Mutating a nanobody against a bacterial PIN domain

A surface that mixes oily side chains with charged ones poses an awkward chemical problem: a binder has to cover the first without stripping water from the second and offering nothing in return. The site here, a set of helices and a connecting loop on a bacterial PIN domain-containing protein, was such a surface. All structures and outcomes came from computational prediction, not measurement, and real binding may differ.

The target sequence: MRILFDTNVLLDALLARAPHQHNAVRLLDAVETGRLEGCLAATTLTTLAYFLERAYGPAQTRDDLAHLLRRFEVLPVTRQTIEAALGAGWKDFEDAVLHEAARLADADSLVTRNAPDFRAATLSVYTPAELLAALA

The starting nanobody: QVQLQESGGGLVQPGGSLRLSCAASGFPLRTYILRWYRQAPGEEREFVAFIRPWVGSTNYADSVKGRFTISRDNGKNTLYLQMNSLKPEDTAVYFCVASEDEDVRSWGQGTQVTVSS

Computed backbone of the complex, before any changes:
């Protein structure tokens, strides 16, 4: 099952953002053990770099990004992705880009802690708690 | 809400080694930013080392690099500080700290390390 991770789920885990970090880390462990096939949009990596560099500095951020690349599939964000996201008309453009990157790469679903932001999604949307329950 | 308890402090000769432990209850330590701090008499608390959630990458104060190693055992829910080549200036109370975000911290009570002849 190929799951696109919303950027905030990764930030919750990597920055220990309460109370969300616990379920986020459990999902990252599921990717690490092969129970999930984790996907990231290419733009997620640049957003992670921004926040992680502010929190931990550049050397630690390079380690985090390298760790993610060994475990996650990186989905392209191309002109086609951007055009599709603009045409979708979502309130939050970044969320539309994540959804369209997943859809164009034939991912099965998304995981996000803010499902209302994805109410227009055509893919299945899980919260971290819902996805963990589905894995049990 | 995580609760922390240090152990493993004591008296040791210069050049010796100690291993500090910080046992946690409540939540998995793997989900926190974990740090060791130390405080010598009359001084402010000084950063020693950290280990980060999930990835587990580490960083050290310059004064301890190459001598101290921070690590985490997820199965025992315990943080460690291995201290080698100890010097008298390492004498301090050592605290473990679990952080959520940058501003929310849970502190242990501290364990005394004394390095003397």
């Amino acid at each position: 099952m190929r799951i696109l991770f919303d950027t905030n789920v990764l930030l919750d885990a990597l920055l220990a953002r309460a109370p969300h970090q616990h379920n986020a880390v459990r999902l990252l462990d599921a990717v690490e053990t092969g129970r999930l096939e984790g996907c990231l949009a290419a733009t997620t990596l640049t957003t992670l770099a921004y926040f992680l560099e502010r929190a931990y500095g550049p050397a630690q951020t390079r380690d985090d990004l390298a760790h993610l690349l060994r475990r996650f599939e990186v989905l392209p964000v191309t002109r086609q992705t951007i055009e599709a996201a603009l045409g979708a008309g979502w309130k939050d453009f970044e969320d539309a880009v994540l959804h369209e990157a997943a859809r164009l790469a034939d991912a099965d679903s998304l995981v996000t802690r803010n499902a209302p932001d994805f109410r227009a999604a055509t893919l299945s949307v899980y919260t971290p708690a819902e996805l963990l329950a589905a894995l049990a | 809400q995580v609760q922390l308890q240090e152990s493993g402090g004591g008296l040791v000769q210069p050049g010796g080694s100690l291993r500090l432990s910080c046992a946690a209850s409540g939540f998995p330590l793997r989900t926190y930013i974990l740090r060791w701090y130390r405080q010598a008499p009359g001084e402010e608390r000084e950063f020693v080392a950290f280990i980060r959630p999930w990835v587990g990458s580490t960083n050290y104060a310059d004064s301890v690099k190459g001598r101290f190693t921070i690590s985490r055992d997820n199965g025992k829910n315990t943080l460690y500080l291995q201290m080698n080549s100890l010097k008298p200036e390492d004498t301090a109370v050592y605290f473990c700290v679990a952080s959520e975000d940058e501003d929310v911290r849970s502190w242990g009570q501290g364990t005394q390390v004394t390095v003397s002849s």

Residues were numbered sequentially along each chain, not by an antibody scheme. In the starting model, the binder's CDR1 lay against the target's His22 and Val25, CDR2 reached from Leu28 across to Gln60 and Asp64, and CDR3 met the loop around Ala16. Every mutation was on the binder, and each variant was compared with the parent sequence, meaning the best design up to that point.

1. Predicted binding after Y32P in CDR1 and D101A in CDR3 was far worse than that of the parent sequence. The binder's Tyr32 had rested against the target's His22, and its Asp101 had shared a backbone hydrogen bond with the target's Ala16. The variant could not be placed reliably. Proline may have distorted CDR1, but neither mutation was tested alone.

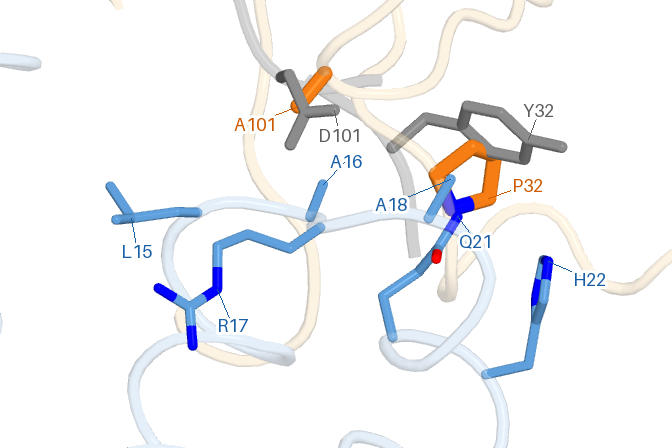
D101A and Y32P near the target's Ala16 and His22, with old side chains gray, new ones orange and target residues blue. The close-ups each come from a single predicted structure, whose polar contacts are dashed; the text follows the consensus of the predictions, so the two can differ.

2. The binder bearing R52F in CDR2 was predicted to stick far less well than the parent sequence. Its Arg52 had leaned on the target's Tyr56 and Gln60, hydrogen-bonded to the Gln60 backbone and formed a salt bridge with Asp64. Phenylalanine could supply neither polar interaction, which plausibly explained why no dependable complex emerged.

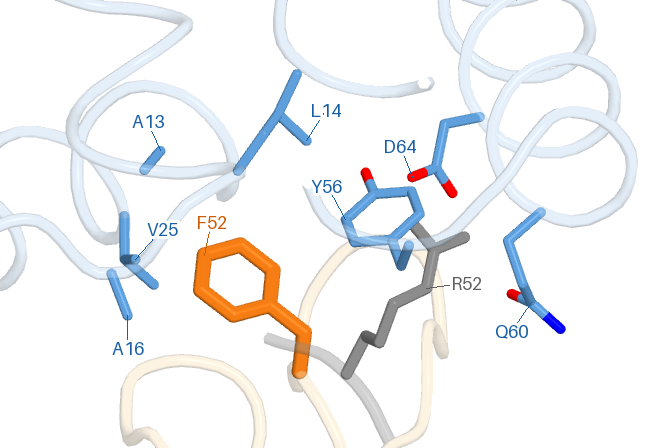
R52F near the target's Tyr56, Gln60 and Asp64.

3. E100Q and D101N in CDR3 left modelled binding flat, and the parent sequence stayed. The binder's Gln100 touched the target's Ala18 as glutamate had. Its Asn101 kept the backbone bond to the target's Ala16, and added contact with Arg17 and Ala18 and a hydrogen bond to the Ala18 backbone. Apparently the two negative charges were dispensable.

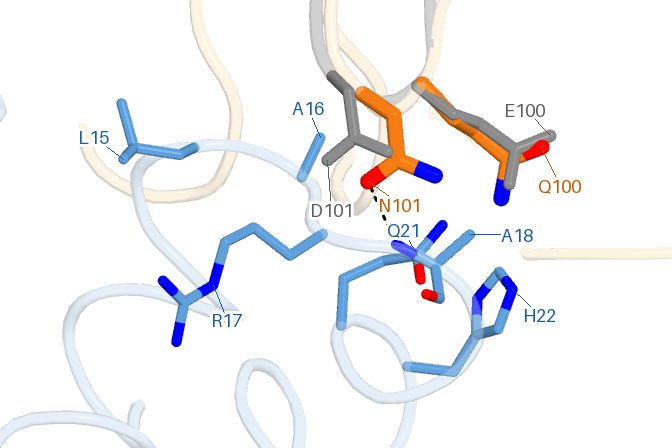
D101N and E100Q beside the target's Ala16, Arg17 and Ala18.

4. Computed binding after E102L in CDR3 was better than that of the parent sequence, and the mutation was carried forward. The binder's Glu102 had had no lasting partner, Leu102 only grazed the target's Ala55, and the binder's Ile33 left the target's Ala16. These contacts explained little, though leucine may have been easier than a carboxylate to shield from water there.

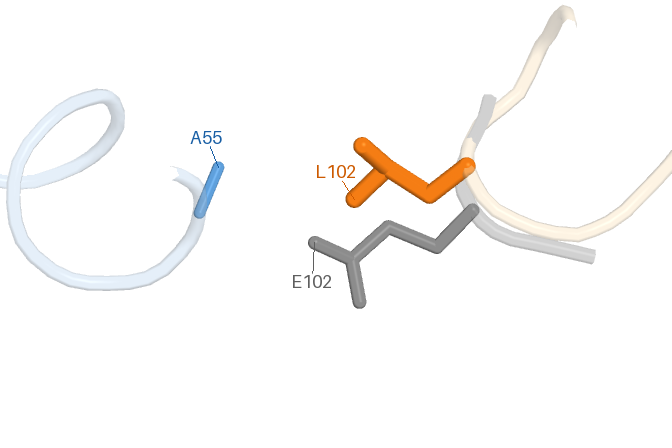
E102L beside the target's Ala55.

5. The binder bearing P53L in CDR2 and L102I in CDR3 was expected to hold far less well than the parent sequence. Its Pro53 had sat against the target's Leu14, and its Leu102 had brushed Ala55; the variant found no convincing placement. Losing the proline ring could have reshaped CDR2, although isoleucine's branching close to the backbone could also have mattered.

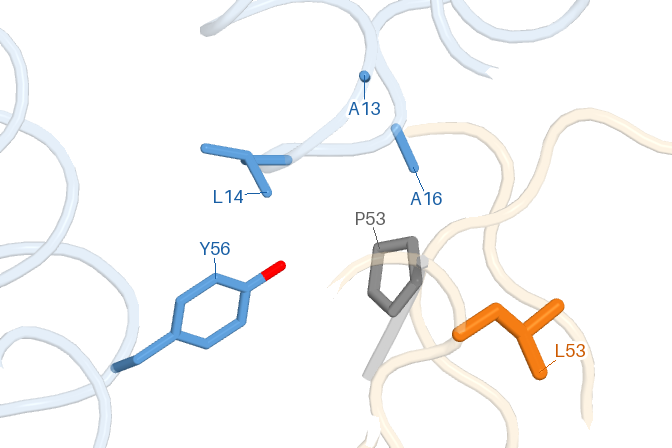
P53L near the target's Leu14 and Ala16, with the variant laid onto the earlier design's pose.

6. R52Y and S57Q in CDR2 sent predicted binding far below that of the parent sequence. The binder's Tyr52 lay against the target's Leu15, Ala55 and Tyr56, without arginine's bonds to Gln60 and Asp64. Its Gln57, replacing a serine that had scarcely reached the target, met Tyr56 and hydrogen-bonded to the Gln60 backbone. The binder's Arg30, Ile33 and Trp54 also lost contacts. The new interactions seemed a poor trade for a salt bridge.

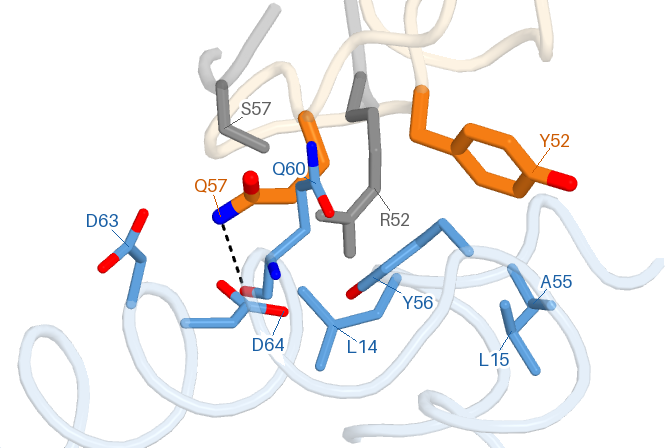
R52Y and S57Q among the target's Leu15, Tyr56, Gln60 and Asp64.

7. Modelled binding after D101G in CDR3 was worse than that of the parent sequence. The binder's Gly101 made backbone hydrogen bonds with the target's Leu15 as well as Ala16, but gave up aspartate's hold on Ala18. Elsewhere, the binder's Ile33 regained the target's Ala16, while its Pro53 left Leu14 and its Arg30 and Trp54 lost their bonds to Glu32. In this background, the losses apparently outweighed the gains.

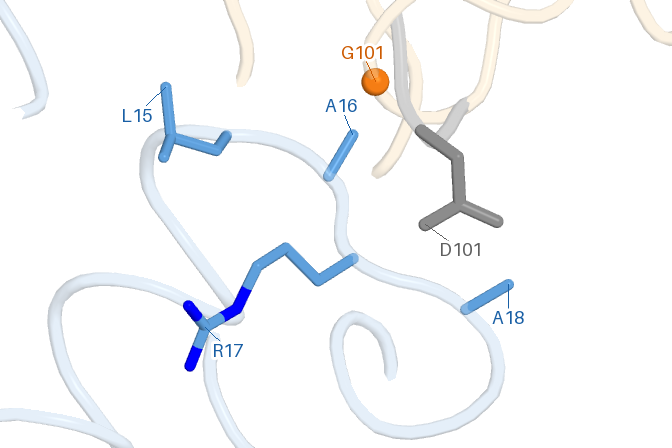
D101G along the target's loop from Leu15 to Ala18.

8. The binder bearing S57I in CDR2 and S99R in CDR3 was predicted to stick far less well than the parent sequence, and gave no trustworthy complex. Both serines had been at the fringe, Ser57 near the target's Gln60 and Asp63, and Ser99 near its Ala16. Such faint contacts did not explain the drop, though either larger side chain might have fitted badly.

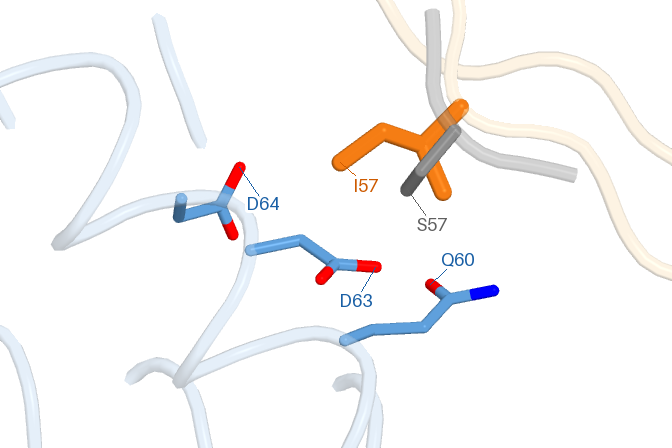
S57I near the target's Gln60, Asp63 and Asp64.

9. R30M in CDR1 and P53W in CDR2 took computed binding far below that of the parent sequence, with no reliable placement. The binder's Arg30 had covered the target's Val25 and paired with Asp29 and Glu32, acids that methionine could not neutralize. Tryptophan added considerable bulk where the binder's Pro53 had met the target's Leu14. Either change could have been responsible.

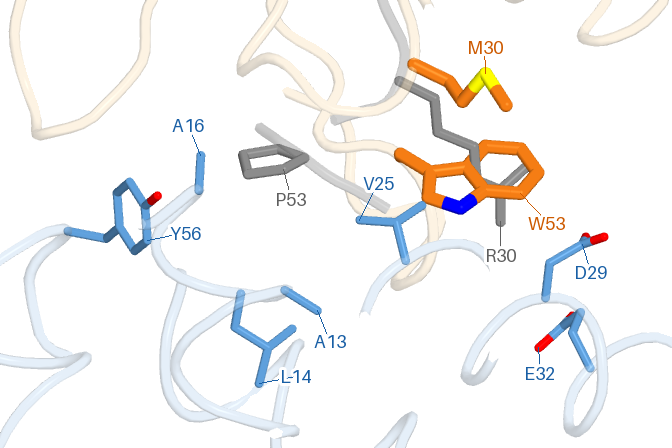
P53W and R30M near the target's Leu14, Val25, Asp29 and Glu32.

10. Predicted binding after F27Y and Y32V in CDR1 was worse than that of the parent sequence. The binder's Tyr27 still touched the target's His22, but its Val32 no longer did, and only skimmed Ala16. The binder's Arg30, Arg52 and Pro53 also lost contacts with the target's Glu32, Gln60 and Leu14, respectively. Valine was perhaps too short to stand in for a ring.

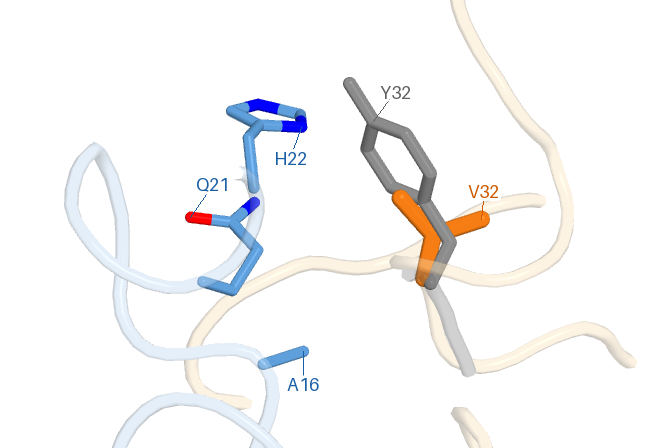
Y32V near the target's Ala16, Gln21 and His22.

11. The binder bearing Y32P in CDR1 and E100L in CDR3 was expected to stick far less well than the parent sequence, and its position was uncertain. Proline again removed a ring that had met the target's His22. The binder's Glu100 had touched the target's Ala16 and Ala18 and hydrogen-bonded to Gln21, a bond leucine's side chain could not make. Suspicion of Pro32 grew, without proof.

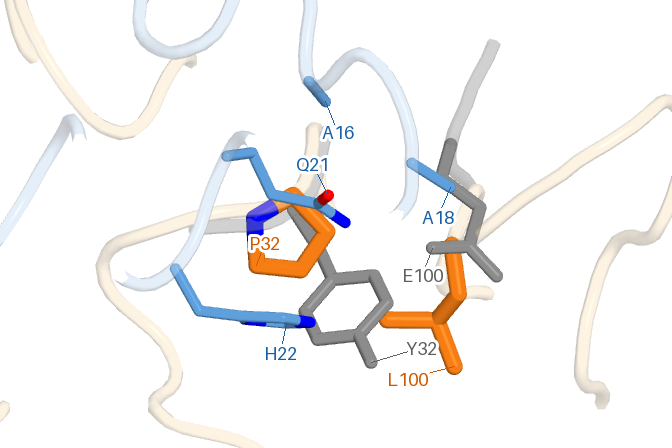
E100L and Y32P near the target's Ala18, Gln21 and His22, with the variant laid onto the earlier design's pose.

12. Y32F in CDR1 and L102Y in CDR3 brought modelled binding down against the parent sequence. The binder's Phe32 preserved the contact with the target's His22, and its Tyr102 hydrogen-bonded to the backbone of Ala55, which leucine had only brushed. The binder's Ile33 gained the target's Ala16, but its Arg30 lost Glu32 and its Pro53 lost Leu14. The larger residue at 102 may have shifted the fit.

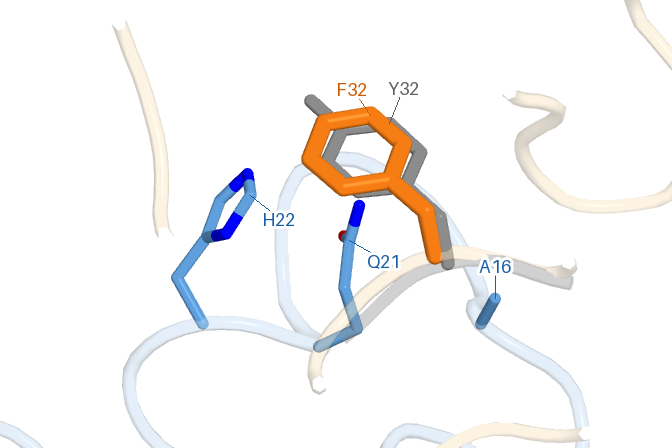
Y32F near the target's Gln21 and His22.

13. Computed binding after R52Y alone, in CDR2, was far worse than that of the parent sequence. Arginine's links to the target's Tyr56, Gln60 and Asp64 gave way to no credible complex. This mutation was therefore sufficient for a drop like that of variant 6, suggesting that a hydroxyl could not substitute for a positive charge.

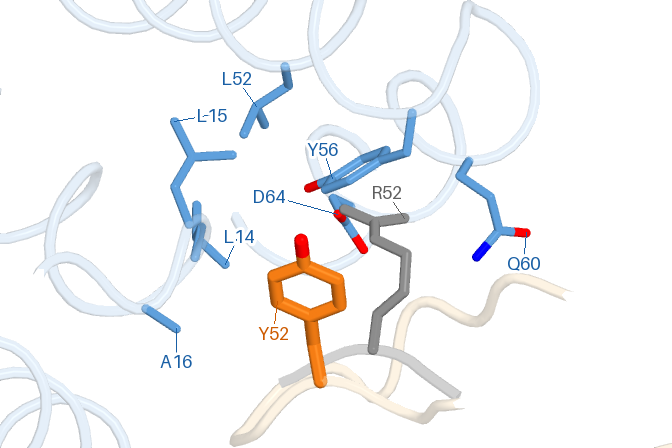
R52Y near the target's Tyr56, Gln60 and Asp64.

14. The binder bearing V55L in CDR2 and V104R in CDR3 was predicted to stick better than the parent sequence, and replaced it. Its Leu55 kept valine's contact with the target's His67 but not with Asp64, while position 104 had no lasting partner before or after. The binder's Phe50 took over from Ile33 on the target's Tyr56, and Ile33 met Ala16. Its Arg52 switched from the backbone of the target's Gln60 to the side chain, and its Arg30 lost Glu32. CDR2 may have settled more comfortably, but neither mutation could be credited alone.

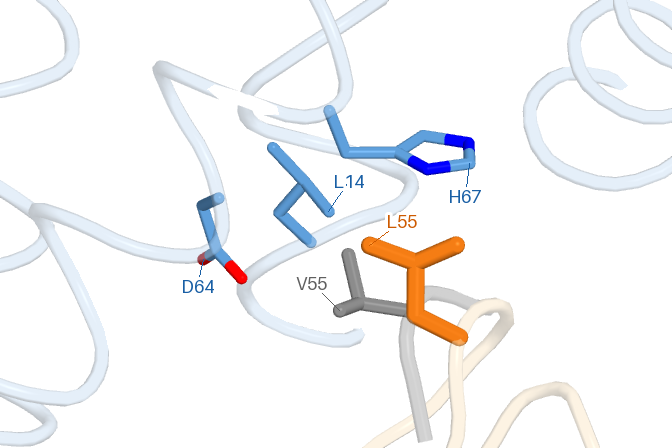
V55L beside the target's Asp64 and His67.

15. R52K in CDR2 and S99Q in CDR3 raised modelled binding above that of the parent sequence, and both were kept. The binder's Lys52 reproduced arginine's contact with the target's Tyr56, hydrogen bond to Gln60 and salt bridge with Asp64. Its Gln99, like serine, hardly reached the target's Ala16, and its Ile33 returned to Tyr56. The source of the gain was unclear, but a different flexible cation was evidently accommodated.

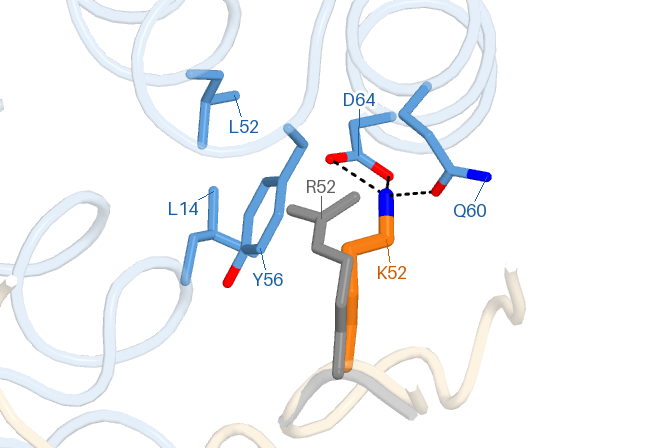
R52K with the target's Tyr56, Gln60 and Asp64.

16. Predicted binding after P28T in CDR1 and D101G in CDR3 was better than that of the parent sequence, and both were retained. The binder's Thr28 dropped proline's faint contact with the target's His22, which Phe27 and Tyr32 also left. Its Gly101 again exchanged the target's Ala18 for a backbone bond to Leu15, and its Glu100 left Ala16. This time the binder's Ile33 and Leu102 closed onto the target's Leu15, and its Asn59 reached Gln60. Given variant 7, the gain presumably depended on Thr28, the intervening mutations, or both.

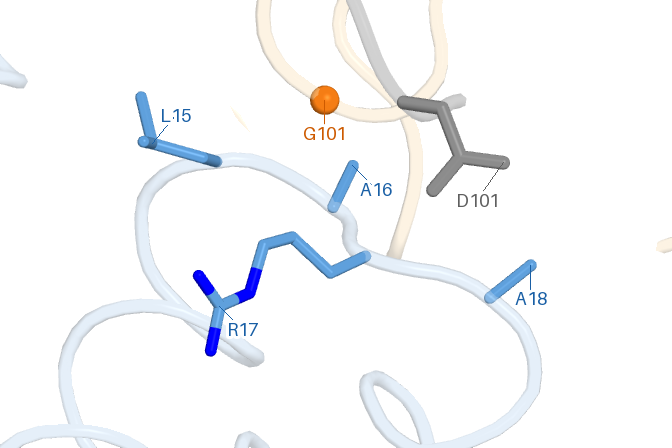
D101G beside the target's Leu15, Ala16 and Ala18.

17. The binder bearing K52W in CDR2 was expected to hold far less well than the parent sequence. Its Trp52 lay on the target's Leu15, Ala55 and Tyr56, abandoning lysine's bonds to Gln60 and Asp64. The binder's Ile33 moved from the target's Leu15 and Tyr56 to Ala16, among other shifts. Once more, nonpolar contact seemed unable to repay the lost charge pair.

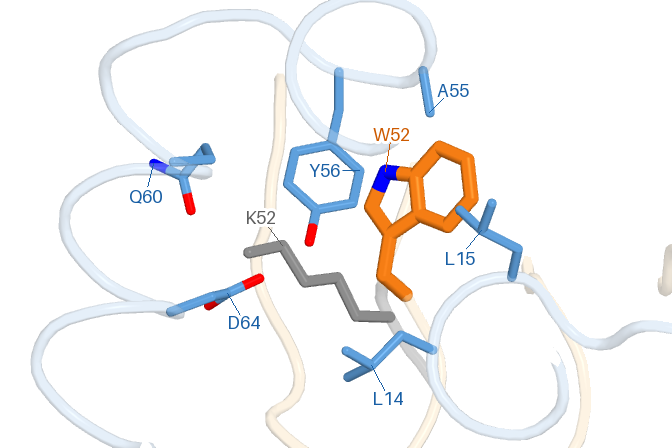
K52W among the target's Leu15, Tyr56, Gln60 and Asp64.

The best design overall was variant 16, carrying P28T, R52K, V55L, S99Q, D101G, E102L and V104R. Its interface was modelled with confidence, and its predicted binding was far better than that of the starting nanobody.

The final sequence: QVQLQESGGGLVQPGGSLRLSCAASGFTLRTYILRWYRQAPGEEREFVAFIKPWLGSTNYADSVKGRFTISRDNGKNTLYLQMNSLKPEDTAVYFCVAQEGLDRRSWGQGTQVTVSS

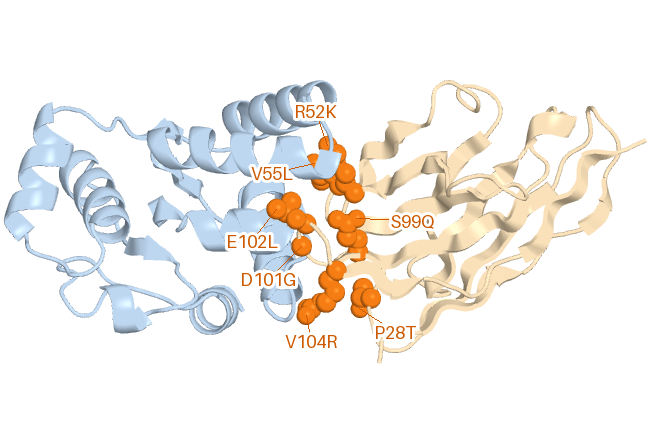
The whole final complex, with the target pale blue, the binder pale orange and side chains that differ from the start as orange spheres.

What the predictions favored most clearly was a long, flexible cation at binder position 52, lysine or arginine, reaching the target's Gln60 and Asp64. The preferred design also paired the binder's Arg30 with the target's Asp29, set Thr31 against His22, and laid Trp54 across Leu14, Val25 and Leu28, although Thr31 and Trp54 were never varied. Nonpolar side chains filled out the interface: the binder's Pro53 on the target's Leu14, Leu55 on His67, Ile33 and Phe50 on Tyr56, and Leu102 among Leu15, Phe51, Arg54 and Ala55. Binder position 101 gripped the target's loop through its backbone, with glycine favored only in the later background.

The predictions argued firmly against aromatic residues at binder position 52. More tentatively, because these mutations came in pairs, they disfavored proline at 32, bulkier replacements for Pro53, and loss of the charge at 30.